# Nanobody variants against a MarR family regulator

The target was a DNA-binding transcriptional regulator of the MarR family from Actinomycetes.

Target sequence: MVDVDPLTSEEQAVWRPLTRIITVLPRALDDQFVNDTGVSMTDYTVLVSLSEAPGGWLRLTDLAKVTALSLSRISRVVDGLVKRGLVGKSRCPSDRRAANATLTELGHRKLVAAYPGHLARVRAYLFDHLTPGEVAAAGPILARLAAALEPPEPNGAERMAPVPPEPTEESTKASTKAES

Starting nanobody, numbered sequentially along the chain: EVQLVESGGGVVQPGRSLRLSCAASGFTIRLYEMHWVRQAPGKGLEWIGNIAFIGKTNYNPSLKSLVTISRDDSTNTLYLQMNSLRAEDTAIYYCARRKLPDPDEDDYDDYFDYWGKGTLVTVSS

A model of the two together, with the target as the first chain:
């Protein structure tokens, strides 16, 4: 005996276009992206994920979770980004087999350069087809669905151990000039 | 030359709201990860939250419902909105910029390269 009800006509009207978007959209965004930016969409997604984490770093296991990629695939992607200087990699002090990925200055510059073109594609494929009212209605619905599928975000306070305030670079320059 | 200047502090009654500003000069604020940090009298630094280049915000879980970080790219200014202020929110409030490491750096421990001088907020009945 099957205890699961079939989708209604209204539910199918949501589900079928959603599955097509999930299949088609990643390829559409990836087309020409390497030629335009010098990084794959997967590379870009890693850079974005690091940029969004407080301090610009994540454990590789957390990076795998937020990108929905296997740990082995994330490790290979990160290794390639390290070779290019876009990401730094360090070992976790509490587990020598664990590693952190950190966004470098060069990786940040790559992200900044790639972002406008990516945004234009996101607008062309999605938001140019929607009214502001449709966007406002969809946001809360999609956020609820996404939250049900994703783990809680890492606690930023635990990863940030701020130091006492130090003189700014400008204040330090002024002080050094005055003392010398 | 990079400067960060906080403003908007002062004496405020419990339960009220306050918005702090951090005016940035010498760099474009939207291109960097920016943070708010506070230090209560006689206490260590407490991280409040940040805003990433793309605009994603992250908050200290203990403050999440009480604070909002935003920026205005046209004025090159970072903001901290604080609501339902309590006596324990009395502190010096700093904005800080995340330093991004070079590819060959091994030390990622100290990632703030510029700090403001802070603005004092006193929550007093």
């Amino acid at each position: 005996m099957v205890d699961v009800d079939p989708l209604t006509s209204e539910e199918q009207a949501v589900w079928r276009p959603l599955t097509r978007i999930i299949t088609v959209l990643p390829r559409a965004l990836d087309d020409q992206f390497v030629n335009d930016t010098g990084v794959s969409m997967t590379d870009y997604t890693v850079l974005v994920s690091l940029s969004e984490a407080p301090g610009g770093w994540l454990r590789l296991t957390d990076l795998a979770k937020v990108t929905a990629l296997s740990l082995s695939r994330i490790s290979r992607v990160v290794d390639g980004l390290v070779k290019r200087g876009l990401v730094g990699k360090s070992r976790c002090p509490s587990d020598r087999r664990a590693a952190n990925a950190t966004l470098t200055e060069l990786g940040h510059r790559k992200l900044v350069a790639a972002y406008p073109g990516h945004l234009a594609r996101v607008r062309a494929y999605l938001f140019d087809h929607l009214t502001p009212g449709e966007v406002a209605a969809a946001g809360p619905i999609l956020a609820r669905l996404a939250a049900a599928l994703e783990p809680p975000e890492p606690n930023g306070a635990e990863r940030m151990a701020p130091v006492p305030p130090e003189p700014t670079e400008e204040s330090t320059k002024a002080s050094t000039k005055a003392e010398s | 030359e990079v400067q960060l200047v906080e403003s908007g502090g002062g004496v405020v009654q419990p339960g009220r709201s306050l918005r702090l500003s951090c005016a940035a000069s010498g760099f474009t604020i939207r291109l960097y990860e920016m943070h708010w940090v506070r230090q209560a009298p006689g206490k260590g630094l407490e991280w409040i939250g940040n805003i990433a280049f793309i605009g994603k915000t992250n908050y200290n879980p203990s403050l999440k419902s009480l604070v909002t970080i935003s920026r205005d790219d046209s004025t090159n200014t970072l903001y901290l909105q604080m609501n339902s202020l309590r006596a324990e929110d009395t502190a010096i409030y700093y904005c800080a910029r995340r330093k991004l490491p070079d590819p060959d750096e091994d030390d990622y421990d100290d990632y703030f390269d510029y700090w403001g001088k802070g603005t004092l907020v006193t929550v007093s009945s």

All structures and outcomes below were computed rather than measured, and real binding may differ from them.

1. Two CDR3 mutations, L to V at position 100 and P to D at position 103, came out behind the starting design in the prediction. Binder L100 had rested against target E105 and H108, whereas the shorter valine met T104 and E105. The aspartate only grazed target G85 and T104, where proline had packed. Either loss could have been responsible, and the starting design remained the template, the best design so far.

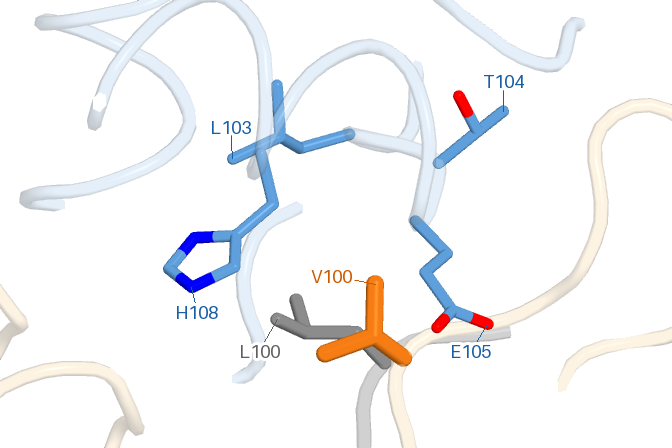
L to V at position 100 beside target T104, E105 and H108, with the old side chain gray, the new one orange and target residues blue. Only one of the repeated predictions is pictured each time, with dashes for its possible hydrogen bonds; only those that persist from model to model count as bonds in the text.

2. F to A at position 53 in CDR2, made with Y to V at position 108 in CDR3, was predicted to bind far worse and was dropped. Binder F53 had covered a largely hydrophobic helical patch of target H108, L111, V112 and Y115, while binder Y108 had touched target S90. The variant could not be placed reliably. Lost aromatic packing was a plausible cause, although the two mutations were not separated.

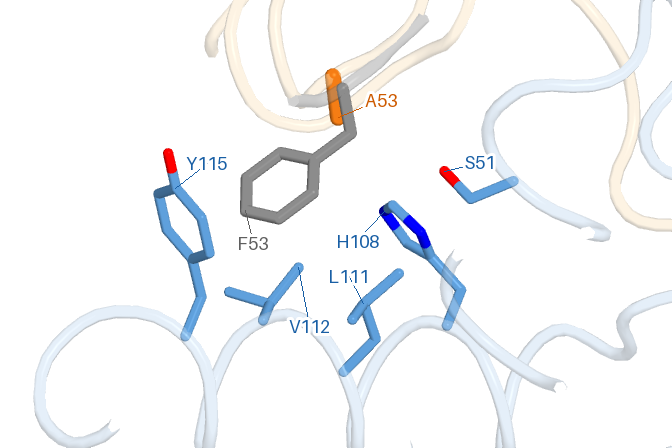
F to A at position 53, laid onto the earlier pose, with target H108, L111, V112 and Y115.

3. Changing D to Q at position 113 left the prediction about level, so the template stood. Neither side chain at this CDR3 site held a steady contact with the target, and removing the charge seemed to matter little despite a shift in pose.

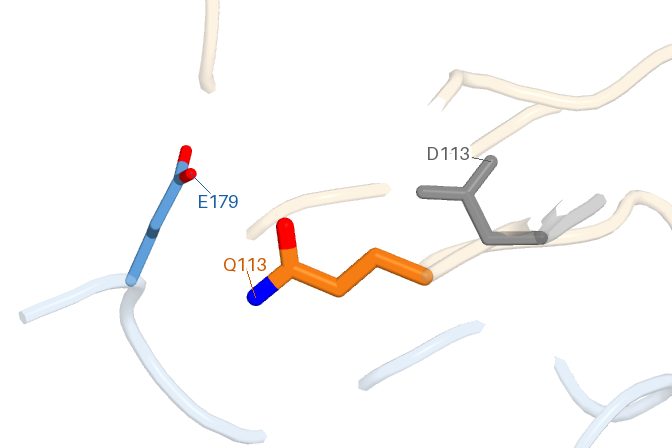
D to Q at position 113, shown with target E179.

4. A to G at position 52 was expected to hurt greatly and was not kept. This CDR2 alanine had only brushed target S51 and E52, yet glycine left the binding mode uncertain. So slight a contact did not explain the result; glycine may have loosened the loop that presented binder F53.

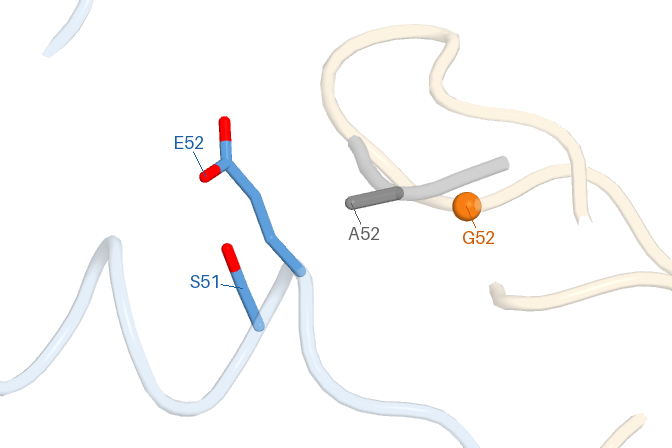
A to G at position 52 next to target S51 and E52.

5. With L to Y at position 100, the design was predicted to bind better and became the template. Tyrosine lay against the same target residues as leucine, E105 and H108. Elsewhere, framework W115 gained target P164, while binder E33 and P103 lost packing against target G55 and T104, respectively. A ring bearing a hydroxyl may have suited the polar glutamate and histidine better than a purely aliphatic chain.

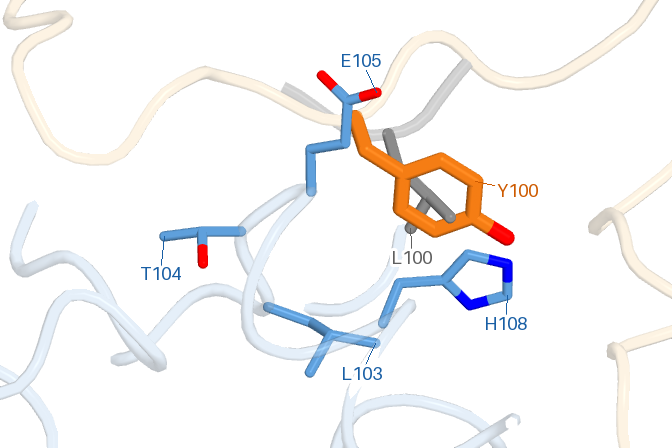
L to Y at position 100 among target L103, T104, E105 and H108.

6. R to F at position 98 in CDR3 was superior by the score and was carried forward. Arginine had both packed against target G55 and hydrogen-bonded to its backbone; phenylalanine kept only the packing, in a shifted pose that also parted binder W115 from target P167. These contacts did not account for the gain. One possibility was that holding a long, charged side chain at this target loop cost more than its hydrogen bond returned.

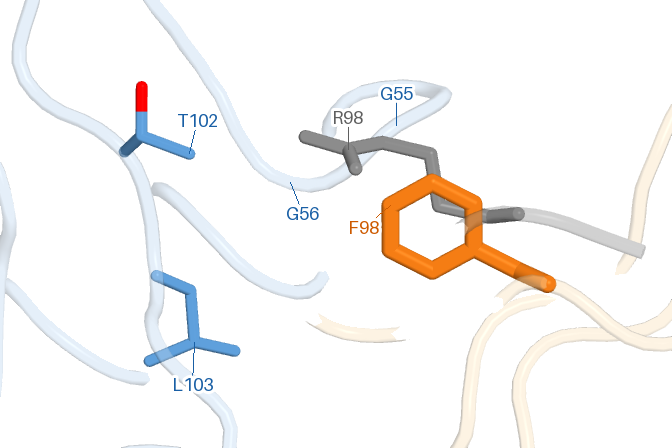
R to F at position 98 with target G55, G56, T102 and L103.

7. The mutation Y to G at position 114 was expected neither to help nor to hurt, and the template was retained. The CDR3 tyrosine had skimmed K173, S175 and K177 in the target's C-terminal tail. Glycine made no lasting contact and the pose moved, suggesting that these glancing interactions had contributed little.

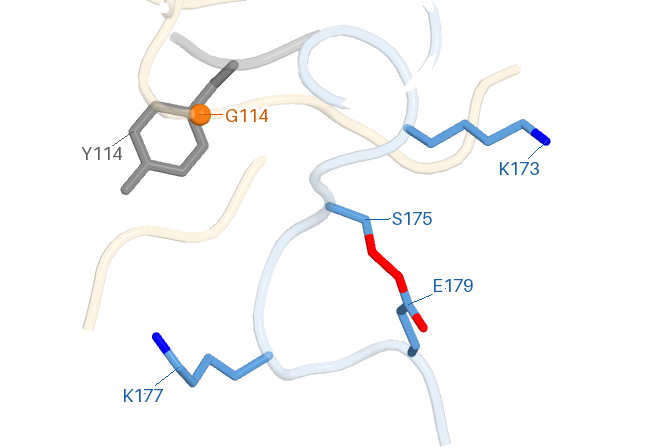
Y to G at position 114 with target K173, S175, K177 and E179.

8. Y to N at position 100 came out about even with the template, which kept its tyrosine. The ring had lain against target L103, E105 and H108. In an altered pose, asparagine met target T104, E105 and H108 and hydrogen-bonded to the L103 backbone. That bond may have offset the smaller surface, so an aromatic ring did not appear essential here.

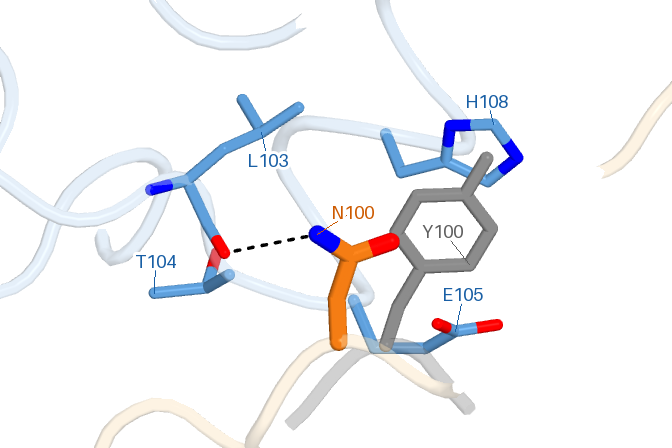
Y to N at position 100 beside target L103, T104, E105 and H108.

9. Predicted binding was little changed by E to D at position 105 of the binder, and the mutation was not adopted. Neither acid at this CDR3 site engaged the target steadily. The pose shifted, adding a salt bridge from binder K56 to target E153 and packing between binder L45 and target E166, without evident benefit.

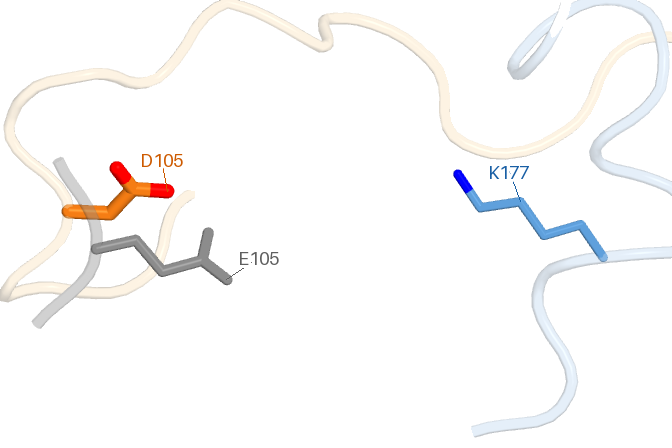
E to D at position 105 of the binder, shown with target K177.

10. A to K at position 52 fell far behind in the prediction and was discarded. Where alanine had scarcely met the target, lysine hydrogen-bonded to the backbone of target A53 and P54 and pressed against P54. The pose changed, however: binder W47 and N50 both lost target P54, and binder E33 lost its hydrogen bond to target G55. New contacts from binder L31 and Y100 to target V112 and H108 did not compensate. The long side chain probably displaced its neighbours from the target loop.

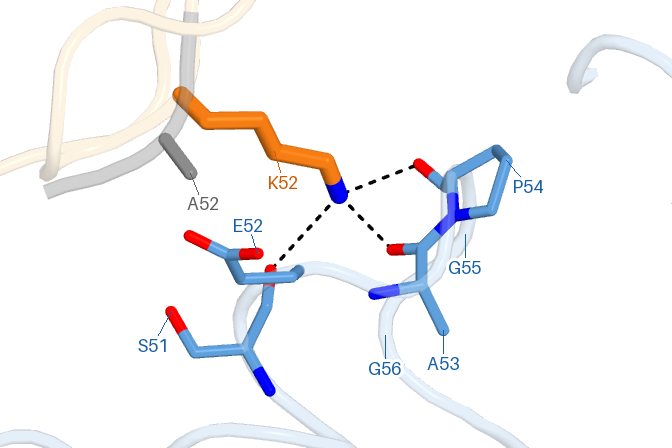
A to K at position 52 alongside target S51 through G56.

11. Together, H to F at position 35 in CDR1 and Y to L at position 111 in CDR3 were about equal to the template by the score, and neither was kept. Phenylalanine reached target P54, whereas histidine had lacked a steady partner. Leucine gave up the tyrosine's hydrogen bond to the target G55 backbone and its packing with G55 and P162, touching P165 instead. Gains and losses may have cancelled, or both may have been small.

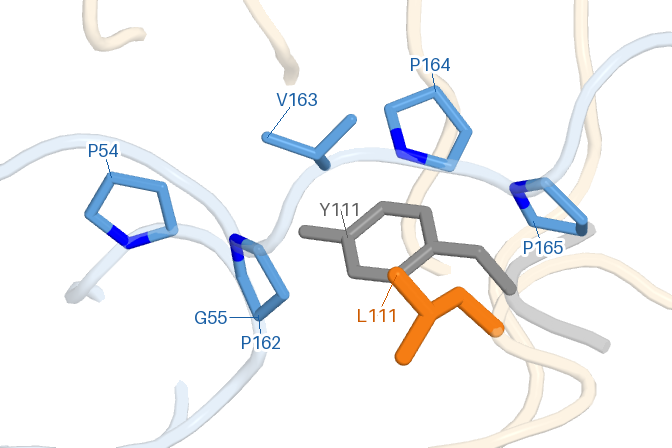
Y to L at position 111 with target P54, G55 and P162 through P165.

12. This round combined P to T at position 101 with Y to A at position 111, and predicted affinity stayed much the same, leaving the template in place. In CDR3, P101 had packed against target T102 and T104 and shared a backbone hydrogen bond with target E105. Threonine merely grazed T104, and alanine retained none of the tyrosine's contacts. The shifted pose brought binder L45 and Y114 onto target E166 and A174, which perhaps made up the difference.

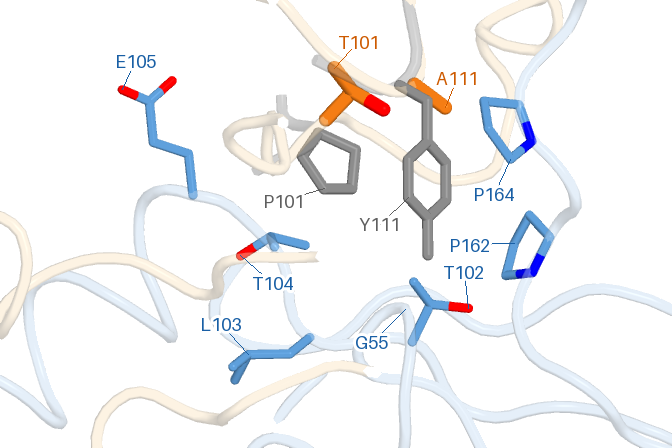
Y to A at position 111 and P to T at position 101, with target G55, T102, T104, E105 and P162.

13. F to T at position 98 made no clear difference to the prediction, and phenylalanine stayed. Both side chains sat against target G55. As the pose adjusted, binder E33, Y100 and Y108 gained packing, while binder F53 lost target H108. That a small polar residue matched phenylalanine suggested that the gain in round 6 owed more to removing arginine than to adding a ring.

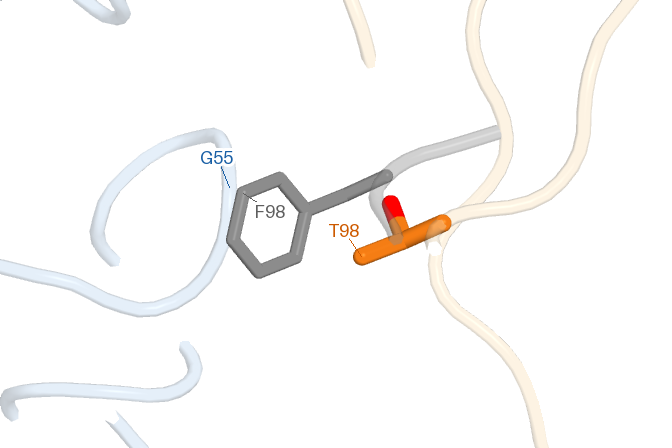
F to T at position 98 next to target G55.

14. After E to N at position 33 in CDR1, the design was predicted to bind about as well as before, and the template was unchanged. The hydrogen bond to the target backbone moved from G55 to P54, and in the new pose binder H35 also bonded to and packed against P54. This target loop apparently accepted more than one polar arrangement and did not require a negative charge.

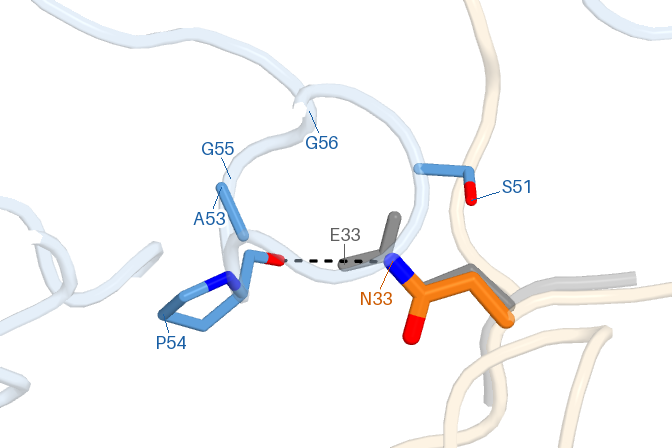
E to N at position 33 near target A53, P54, G55 and G56.

15. P to L at position 103 came out neither ahead nor behind in the prediction and was not carried forward. Proline had contacted target T104, and leucine, with some movement of the pose, reached G85 as well. A nonpolar side chain seemed sufficient without the rigidity of proline.

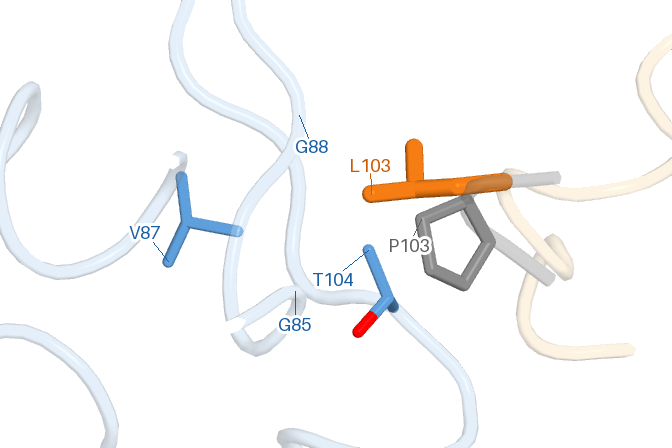
P to L at position 103 with target G85, V87, G88 and T104.

16. Y to L at position 32 in CDR1, paired with D to G at position 110 in CDR3, was expected to enhance affinity, and both entered the template. Neither original residue had held a steady target contact; leucine only brushed target H108, and glycine had no regular partner. The pose shifted so that binder Y100 gained target G56 and T104, and binder P103 gained target L106. The benefit was therefore probably indirect, perhaps through better seating of CDR3, and could not be assigned to either mutation alone.

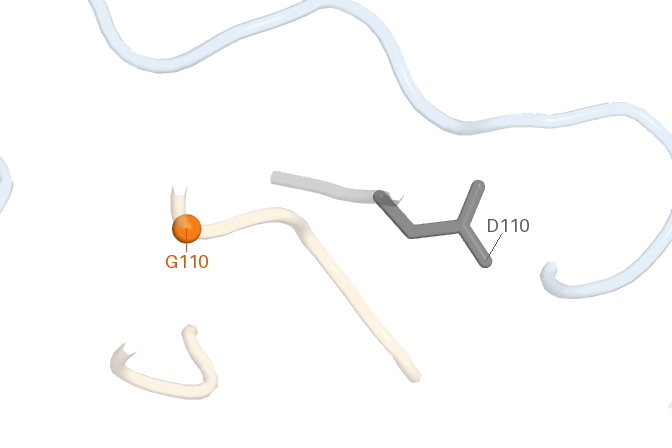
D to G at position 110, with the old binder laid onto the new pose and no target residue near enough to draw.

The best design overall came from round 16 and was far superior to the start by the score, with a confidently modelled interface. It carried Y to L at position 32, R to F at position 98, L to Y at position 100 and D to G at position 110.

Final sequence: EVQLVESGGGVVQPGRSLRLSCAASGFTIRLLEMHWVRQAPGKGLEWIGNIAFIGKTNYNPSLKSLVTISRDDSTNTLYLQMNSLRAEDTAIYYCARFKYPDPDEDDYDGYFDYWGKGTLVTVSS

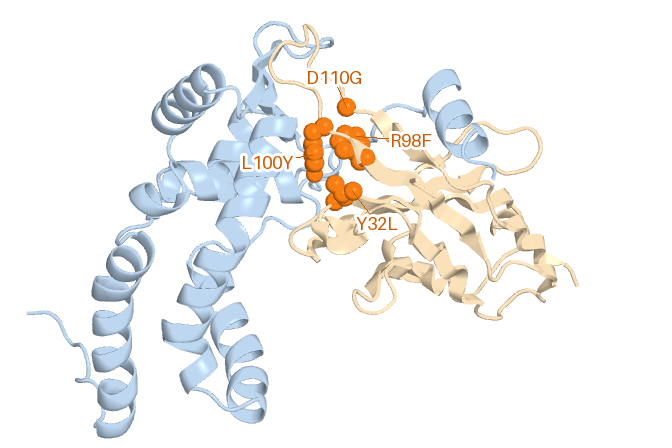
The whole final complex, with the target pale blue, the binder pale orange and side chains that differ from the start as orange spheres.

Taken together, the predictions favored a binder that engaged three parts of the target. On its helical surface, binder F53 covered target H108, L111, V112 and Y115, with binder I54 against target V48 and Y115, which argued for bulky hydrophobic residues in CDR2. Around the target's P54 and G55 loop, binder W47, N50, N58 and F98 supplied packing, while binder E33 and N58 hydrogen-bonded to the target backbone. Here alanine was favored at position 52, phenylalanine or threonine at 98, and glutamate or asparagine at 33. Along target T102 to H108, binder Y100, P101, P103 and Y108 carried the contact, with a hydrogen-bonding side chain, tyrosine or asparagine, preferred at position 100 and either proline or leucine accepted at 103. Binder L32 and G110 were favored as a pair.

The predictions disfavored glycine or lysine at binder position 52, arginine at 98, valine at 100 combined with aspartate at 103, and the joint removal of the rings at 53 and 108. The mutations tried at binder positions 105, 113 and 114 offered little, and new hydrogen bonds brought no predicted advantage when they came at the cost of the existing packing around target P54.